# Designing a minibinder for a Bacillales DUF3906 protein

The target was a DUF3906 family protein from Bacillales, possibly a single domain of it. The site spanned a helix, neighbouring strands and nearby loops.

Target sequence: MSKQEELFLYRVQVKEETKGTMYIVVLAPSDEKAFAFAEQELERHMIVTPKVKEWLLLEKRRVHSGSGYVIDPTETE

Starting minibinder, 91 residues: NNAAAERYTLEDARNLANQFRRLAGKADADPEITRTAIVFKKKPLRDVNEAFGYGGKLEEYIRMLDSAEPEDYERVLLEVADRIERLFASQ

All structures and binding effects here were computed, and none was tested experimentally. A script chose the mutations, applying each step to the running best. At first that was the starting design, which had no reliable predicted placement on the target.

## Step 1: threonine 36 to isoleucine

Changing threonine 36 to isoleucine weakened the modelled interaction. This second-helix mutation traded a hydroxyl for hydrocarbon, but neither version docked convincingly, so contacts offered no explanation. Thr36 stayed.

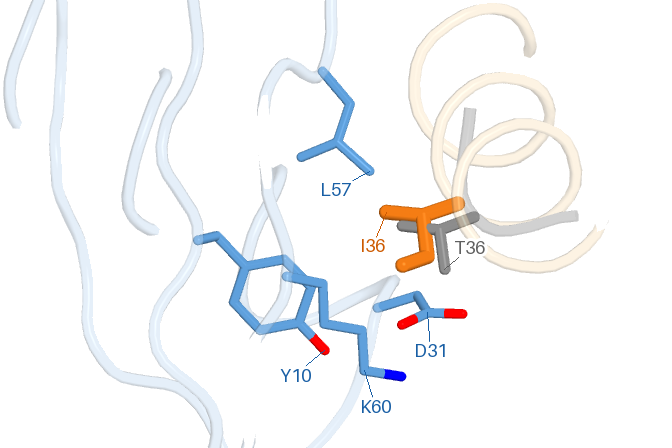
Threonine 36 to isoleucine near target Tyr10, Asp31, Leu57 and Lys60, with the old side chain gray, the new one orange and target residues blue. The close-ups each come from a single predicted structure, whose polar contacts are dashed; the text follows the consensus of the predictions, so the two can differ.

## Step 2: glutamine 19 to tyrosine, valine 39 to tyrosine

With glutamine 19 to tyrosine and valine 39 to tyrosine, the modelled interaction got weaker. The binder's first and second helices each gained a bulky ring without finding a dependable fit, and both mutations were dropped.

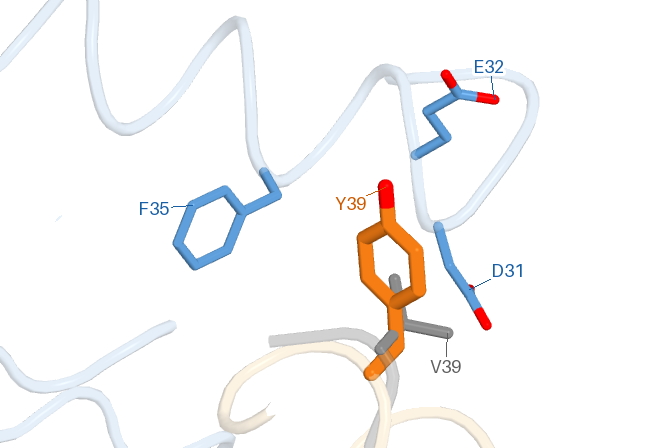
Valine 39 to tyrosine, with target Asp31, Glu32 and Phe35.

## Step 3: arginine 35 to aspartate, threonine 36 to isoleucine

Pairing arginine 35 to aspartate with threonine 36 to isoleucine gave a weaker modelled interaction. The pair reversed a charge and removed a hydroxyl on the second helix. Placement remained uncertain, and neither was kept.

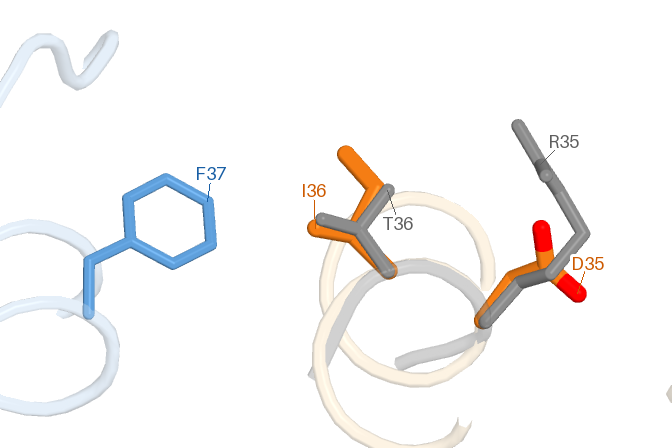
Arginine 35 to aspartate and threonine 36 to isoleucine near target Phe37, with the old binder overlaid on the new pose.

## Step 4: arginine 22 to lysine, phenylalanine 40 to isoleucine

Arginine 22 to lysine plus phenylalanine 40 to isoleucine reduced predicted binding. The first helix kept its charge while the second lost an aromatic ring. There were no trustworthy contacts to interpret, and the starting design stood.

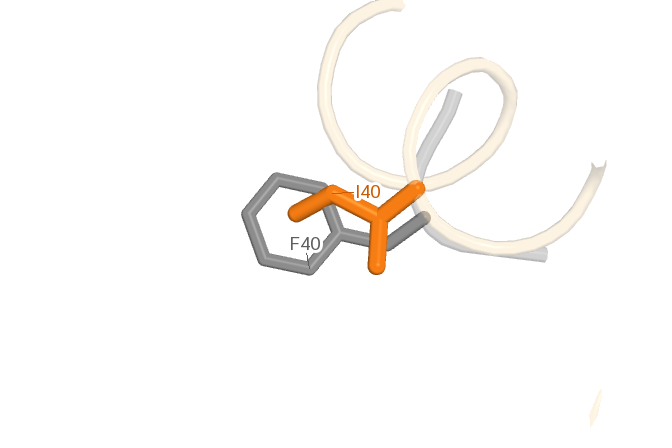
Phenylalanine 40 to isoleucine, with the old binder overlaid on the new pose and no target residue near enough to draw.

## Step 5: glutamine 19 to alanine, valine 39 to isoleucine

After glutamine 19 to alanine and valine 39 to isoleucine, the modelled interaction was weaker. Removing an amide and enlarging a hydrophobic side chain left the docking unresolved, so both were discarded.

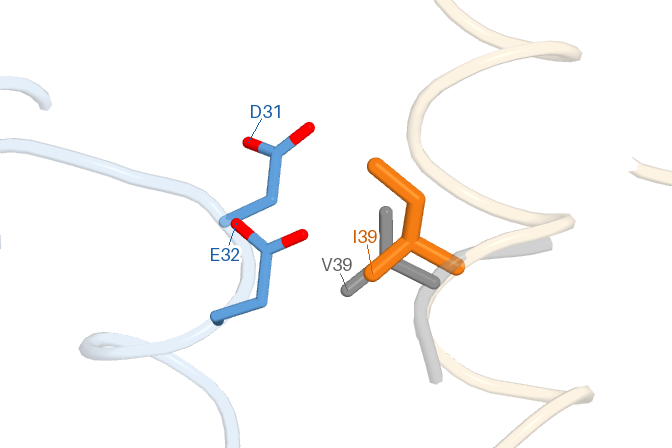
Valine 39 to isoleucine beside target Asp31 and Glu32.

## Step 6: valine 39 to isoleucine, phenylalanine 40 to tyrosine

Combining valine 39 to isoleucine with phenylalanine 40 to tyrosine weakened the modelled interaction. These conservative changes added a carbon and a hydroxyl to adjacent binder residues, produced no clear binding mode and were not retained.

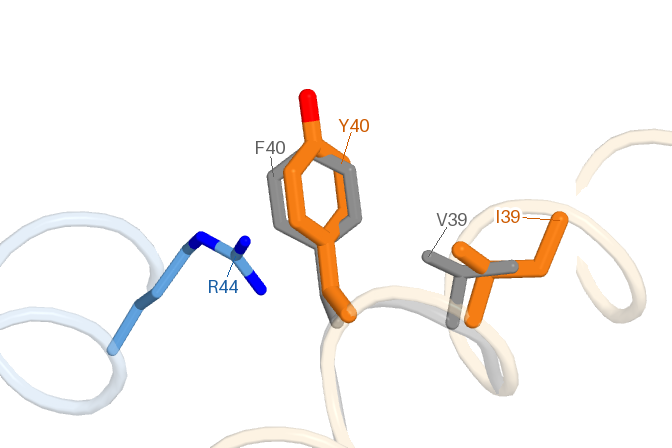
Valine 39 to isoleucine and phenylalanine 40 to tyrosine near target Arg44, with the old binder overlaid on the new pose.

## Step 7: alanine 4 to serine, valine 39 to leucine

Alanine 4 to serine with valine 39 to leucine lowered predicted binding. A more polar N-terminal loop and a longer side chain on the second helix still gave no credible placement. The starting design remained the running best.

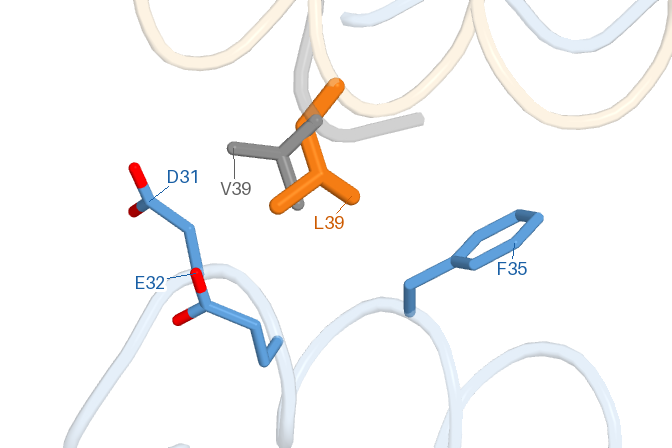
Valine 39 to leucine, with target Asp31, Glu32 and Phe35.

## Step 8: arginine 7 to glycine, leucine 58 to alanine

Arginine 7 to glycine together with leucine 58 to alanine made the modelled interaction much stronger. The binder now had a well-defined placement, although Gly7, in its N-terminal loop, only grazed target Lys51, and Ala58, in its third helix, made no consistent target contact.

Losing arginine may have eased repulsion from Lys51, or either smaller residue may have let the binder adjust its shape. Their contributions could not be separated, and both entered the running best.

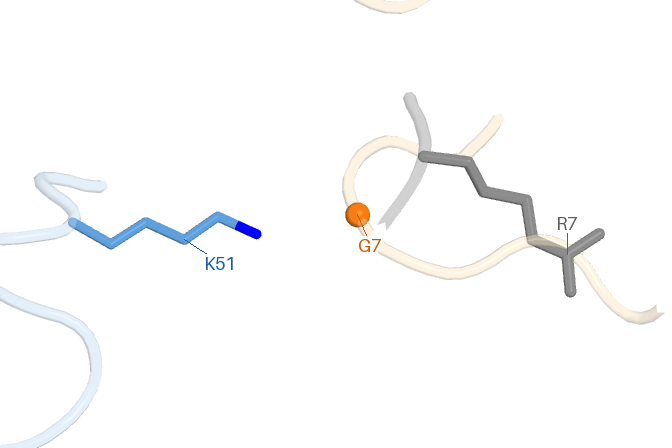
Arginine 7 to glycine near target Lys51, with the old binder overlaid on the new pose.

## Step 9: glutamine 19 to leucine, phenylalanine 40 to arginine

The modelled interaction became far weaker with glutamine 19 to leucine and phenylalanine 40 to arginine. Binder Gln19 had rested against target Glu54, and binder Phe40 against target Val12, Phe35 and Trp55. Now the docking became unreliable. Putting a charge into that hydrophobic patch was a plausible cause, though Leu19 could have contributed. Both were rejected.

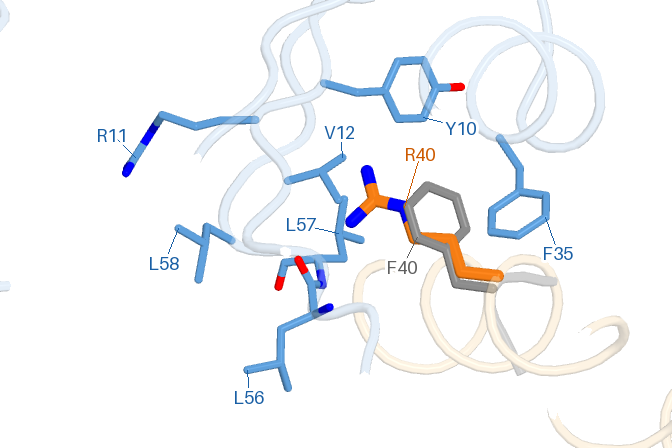
Phenylalanine 40 to arginine, overlaid on the earlier pose, with target residues including Tyr10, Val12, Phe35 and Leu57.

## Step 10: arginine 22 to glutamate, lysine 41 to glutamate

Arginine 22 to glutamate and lysine 41 to glutamate sharply weakened the modelled interaction. Both original residues had formed salt bridges with target Glu54. Reversing their charges together probably turned attraction into repulsion, and the binder lost its defined position. The running best was unchanged.

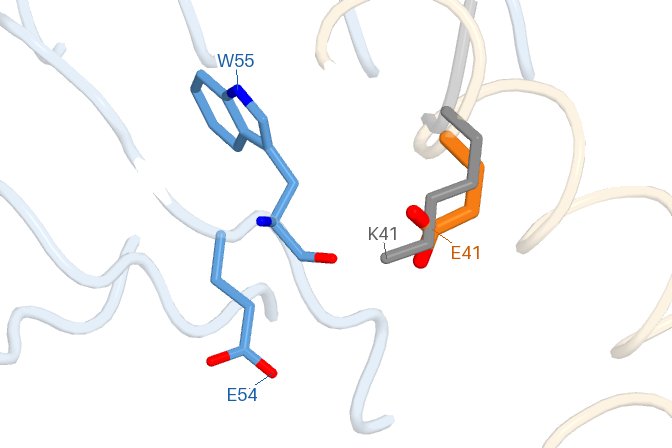
Lysine 41 to glutamate beside target Glu54 and Trp55.

## Step 11: asparagine 15 to glutamate, lysine 41 to alanine

With asparagine 15 to glutamate and lysine 41 to alanine, the modelled interaction got stronger. Position 15, on the first helix, had no persistent target contact in either form, and Ala41 gave up the salt bridge to target Glu54.

Elsewhere, binder Asp12, Thr36 and Phe40 gained contact with target Lys53, Lys60 and Tyr10 respectively, while binder Lys43 left target Glu39. A small repositioning may have outweighed the lost bridge. Both mutations were carried forward.

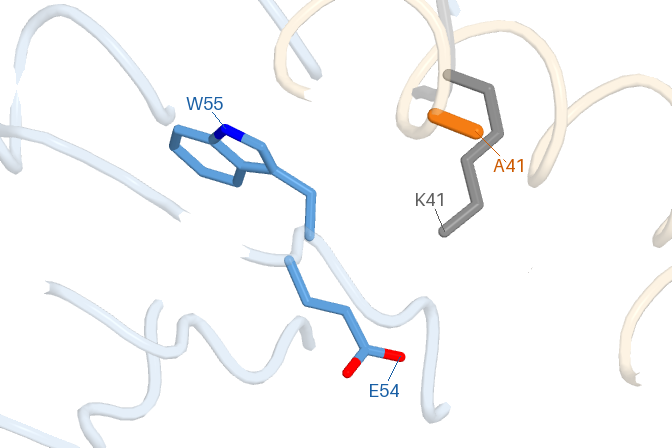
Lysine 41 to alanine, with target Glu54 and Trp55.

## Step 12: glutamine 19 to alanine, alanine 41 to asparagine

Glutamine 19 to alanine plus alanine 41 to asparagine left the modelled interaction much weaker. Binder Gln19 had lain against target Glu54, whereas Ala41 had no regular partner. The variant no longer docked reliably, perhaps because alanine could supply neither glutamine's reach nor its hydrogen bonding. The pair was dropped.

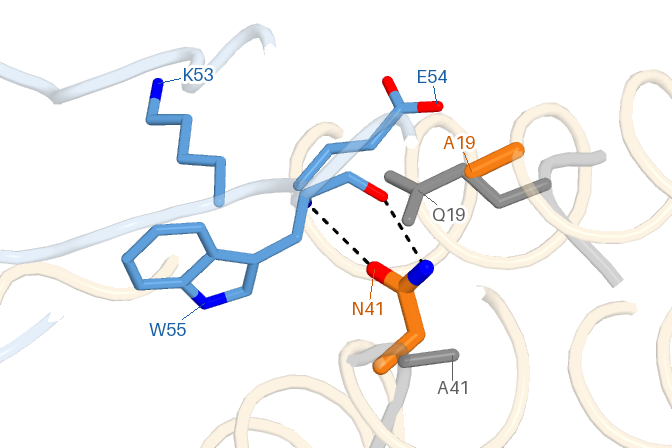
Glutamine 19 to alanine and alanine 41 to asparagine, with target Lys53, Glu54 and Trp55.

## Step 13: alanine 41 to asparagine, glycine 56 to glutamate

Alanine 41 to asparagine with glycine 56 to glutamate strengthened the modelled interaction. Unlike alanine, Asn41 touched target Trp55 and hydrogen-bonded to its backbone, a role that suits a short amide beside a strand. Position 56, on the third helix, stayed out of steady contact.

Binder Arg35 gained a salt bridge to target Glu32, and binder Glu32 met target Lys60. Meanwhile, binder Thr36 and Phe40 lost target Lys60 and Tyr10, and binder Glu15 approached the like-charged target Glu54.

Both mutations joined the running best, with the credit undivided. Asn41 was evidently tolerated here, which pointed to losing Gln19 as the likelier problem in step 12.

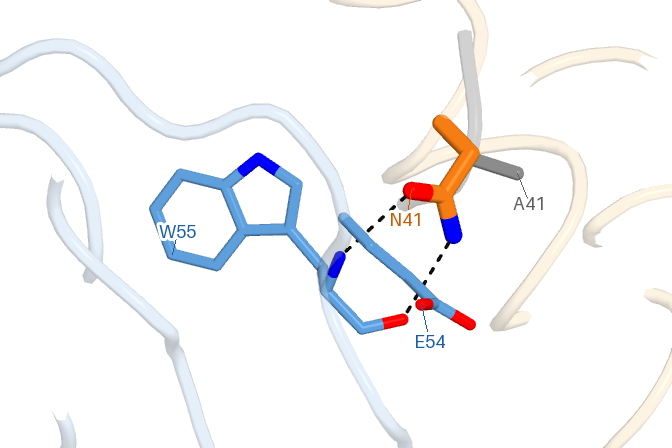
Alanine 41 to asparagine beside target Glu54 and Trp55.

## Step 14: arginine 22 to aspartate, arginine 35 to methionine

Arginine 22 to aspartate and arginine 35 to methionine left the modelled interaction about the same. Binder position 22 lost its salt bridge to target Glu54. Arg35 had bridged to target Asp31 and Glu32, whereas Met35 only brushed Asp31.

New contacts may have compensated: binder Leu16 leaned on target Glu54, and binder Gln19 exchanged a hydrogen bond to the target's Lys53 backbone for bonds to Glu54 and the Trp55 backbone. The salt bridges thus looked dispensable, but the running best kept both arginines.

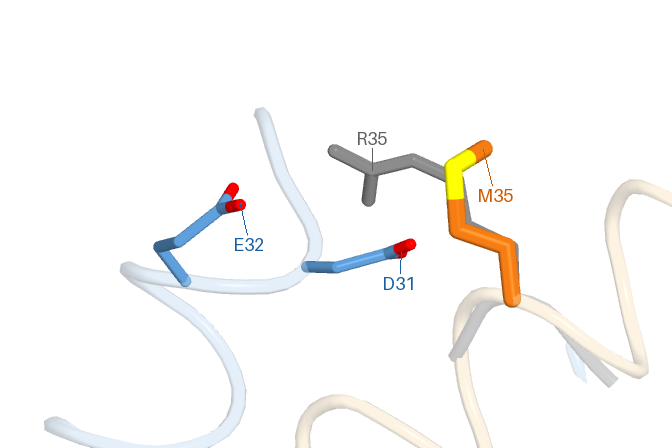
Arginine 35 to methionine, with target Asp31 and Glu32.

## Step 15: glutamate 6 to aspartate, phenylalanine 40 to histidine

Predicted binding fell steeply with glutamate 6 to aspartate and phenylalanine 40 to histidine. Binder Glu6 had made a backbone hydrogen bond with target Lys51, and Phe40 had nestled among target Val12, Ala34, Phe35, Trp55 and Leu57. The variant's placement was uncertain. Aspartate retains the backbone groups, so the smaller, more polar histidine seemed the likelier cause. Neither was kept.

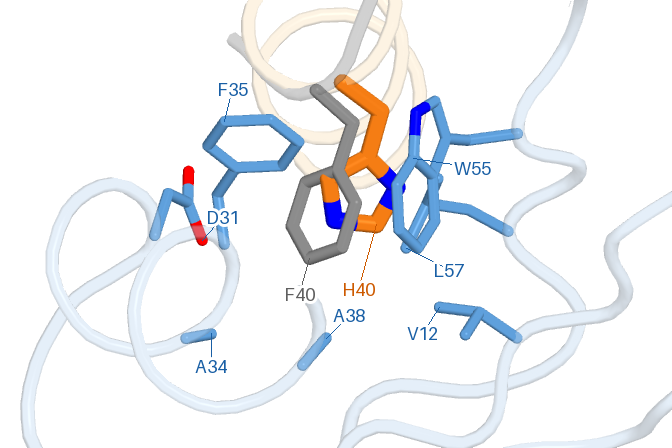
Phenylalanine 40 to histidine, overlaid on the earlier pose, with target residues including Val12, Ala34, Phe35, Trp55 and Leu57.

## Step 16: alanine 37 to threonine

Alanine 37 to threonine alone made the modelled interaction far weaker. On the second helix, Ala37 had sat against target Leu57. Thr37 instead touched target Leu56 and hydrogen-bonded to the Leu57 backbone, and binder Lys43 gained a salt bridge to target Glu39.

However, binder Phe40 lost target Leu57, and binder Gln19 and Pro44 lost contacts with target Lys53. The branched side chain probably pushed a close-fitting helix out of position, costing more than the new bonds returned. Ala37 stayed.

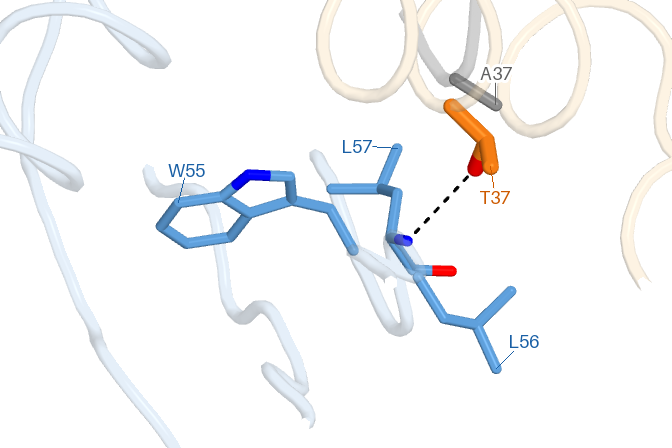
Alanine 37 to threonine, with target Trp55, Leu56 and Leu57.

## Step 17: glutamate 32 to aspartate, phenylalanine 40 to valine

Glutamate 32 to aspartate with phenylalanine 40 to valine greatly weakened the modelled interaction. Binder Glu32 had formed a salt bridge with target Lys60, while Phe40 filled the hydrophobic patch. With both shortened, no dependable docking remained. Valine probably left the patch underfilled, and aspartate may have fallen short of the lysine. Both were discarded.

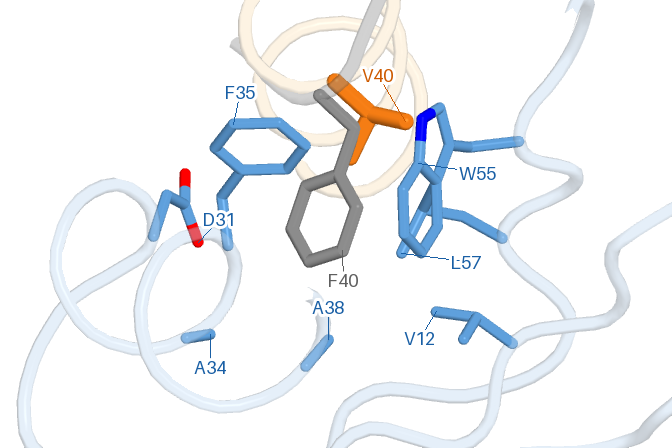
Phenylalanine 40 to valine, overlaid on the earlier pose, with target residues including Val12, Phe35, Trp55 and Leu57.

## Step 18: lysine 57 to glutamate

Changing lysine 57 to glutamate gave a stronger modelled interaction. Neither side chain at this third-helix position held a target contact, so the effect appeared indirect.

Binder Leu16 settled against target Glu54, and binder Gln19 switched its hydrogen bonding from the target's Lys53 backbone to Glu54 and the Trp55 backbone. Binder Arg22 lost its bridge to Glu54, and binder Glu32 stopped resting on target Lys60. Similar changes had brought no gain in step 14, so contacts did not fully explain this one. Glu57 was kept.

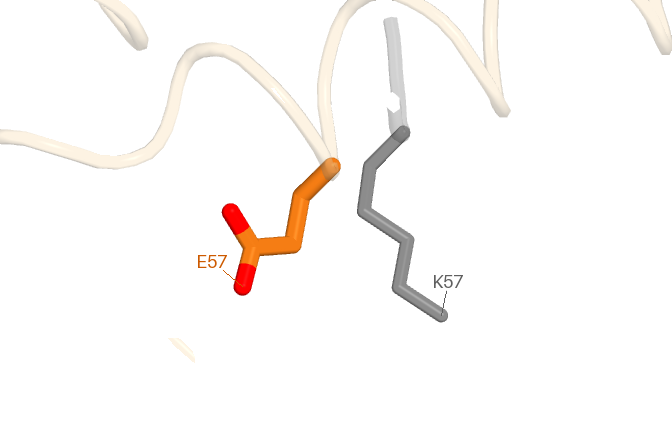
Lysine 57 to glutamate, with no target residue close enough to draw.

## The overall best and what the predictions favor

The step 18 design was the overall best, with a confidently modelled interface and much stronger predicted binding than the start. It carried Gly7, Glu15, Asn41, Glu56, Glu57 and Ala58.

Final sequence: NNAAAEGYTLEDARELANQFRRLAGKADADPEITRTAIVFNKKPLRDVNEAFGYGEEAEEYIRMLDSAEPEDYERVLLEVADRIERLFASQ

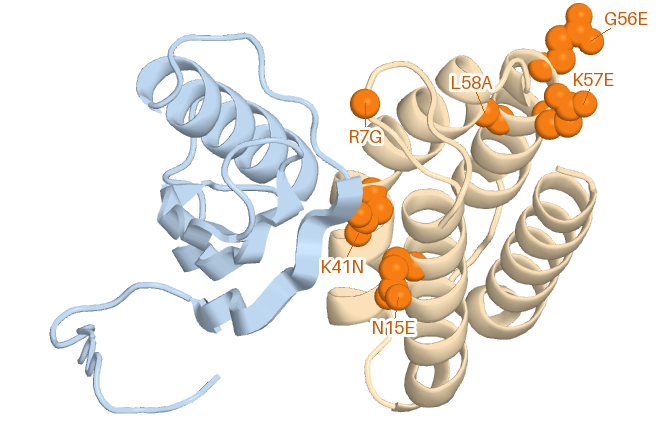
The final complex, with the target pale blue, the binder pale orange and side chains that differ from the start as orange spheres.

The predictions favored a large hydrophobic ring at binder position 40, against target Val12, Ala34, Phe35 and Trp55. Every replacement fared worse, although each came with another mutation. They also favored a small residue at 37 and neutral amides at 19 and 41 that could hydrogen-bond to the target's Trp55 backbone.

Around this core, binder Pro44 covered target Val52 through Trp55, Tyr8 lay against target Lys51 and Lys53, and Asp12 paired with Lys53. Binder Ile33 and Thr36 met target Leu57, while Thr36, Val39 and Arg35 engaged target Asp31. Gly7 and Ala58 arrived together with the defined pose, and acidic residues at 56 and 57 accompanied gains without steady target contact.

The models argued against shrinking or charging position 40, adding bulk at 37, trimming Gln19, or making 22 and 41 acidic together near target Glu54. Overall, they favored a snug hydrophobic fit and backbone hydrogen bonds over additional salt bridges.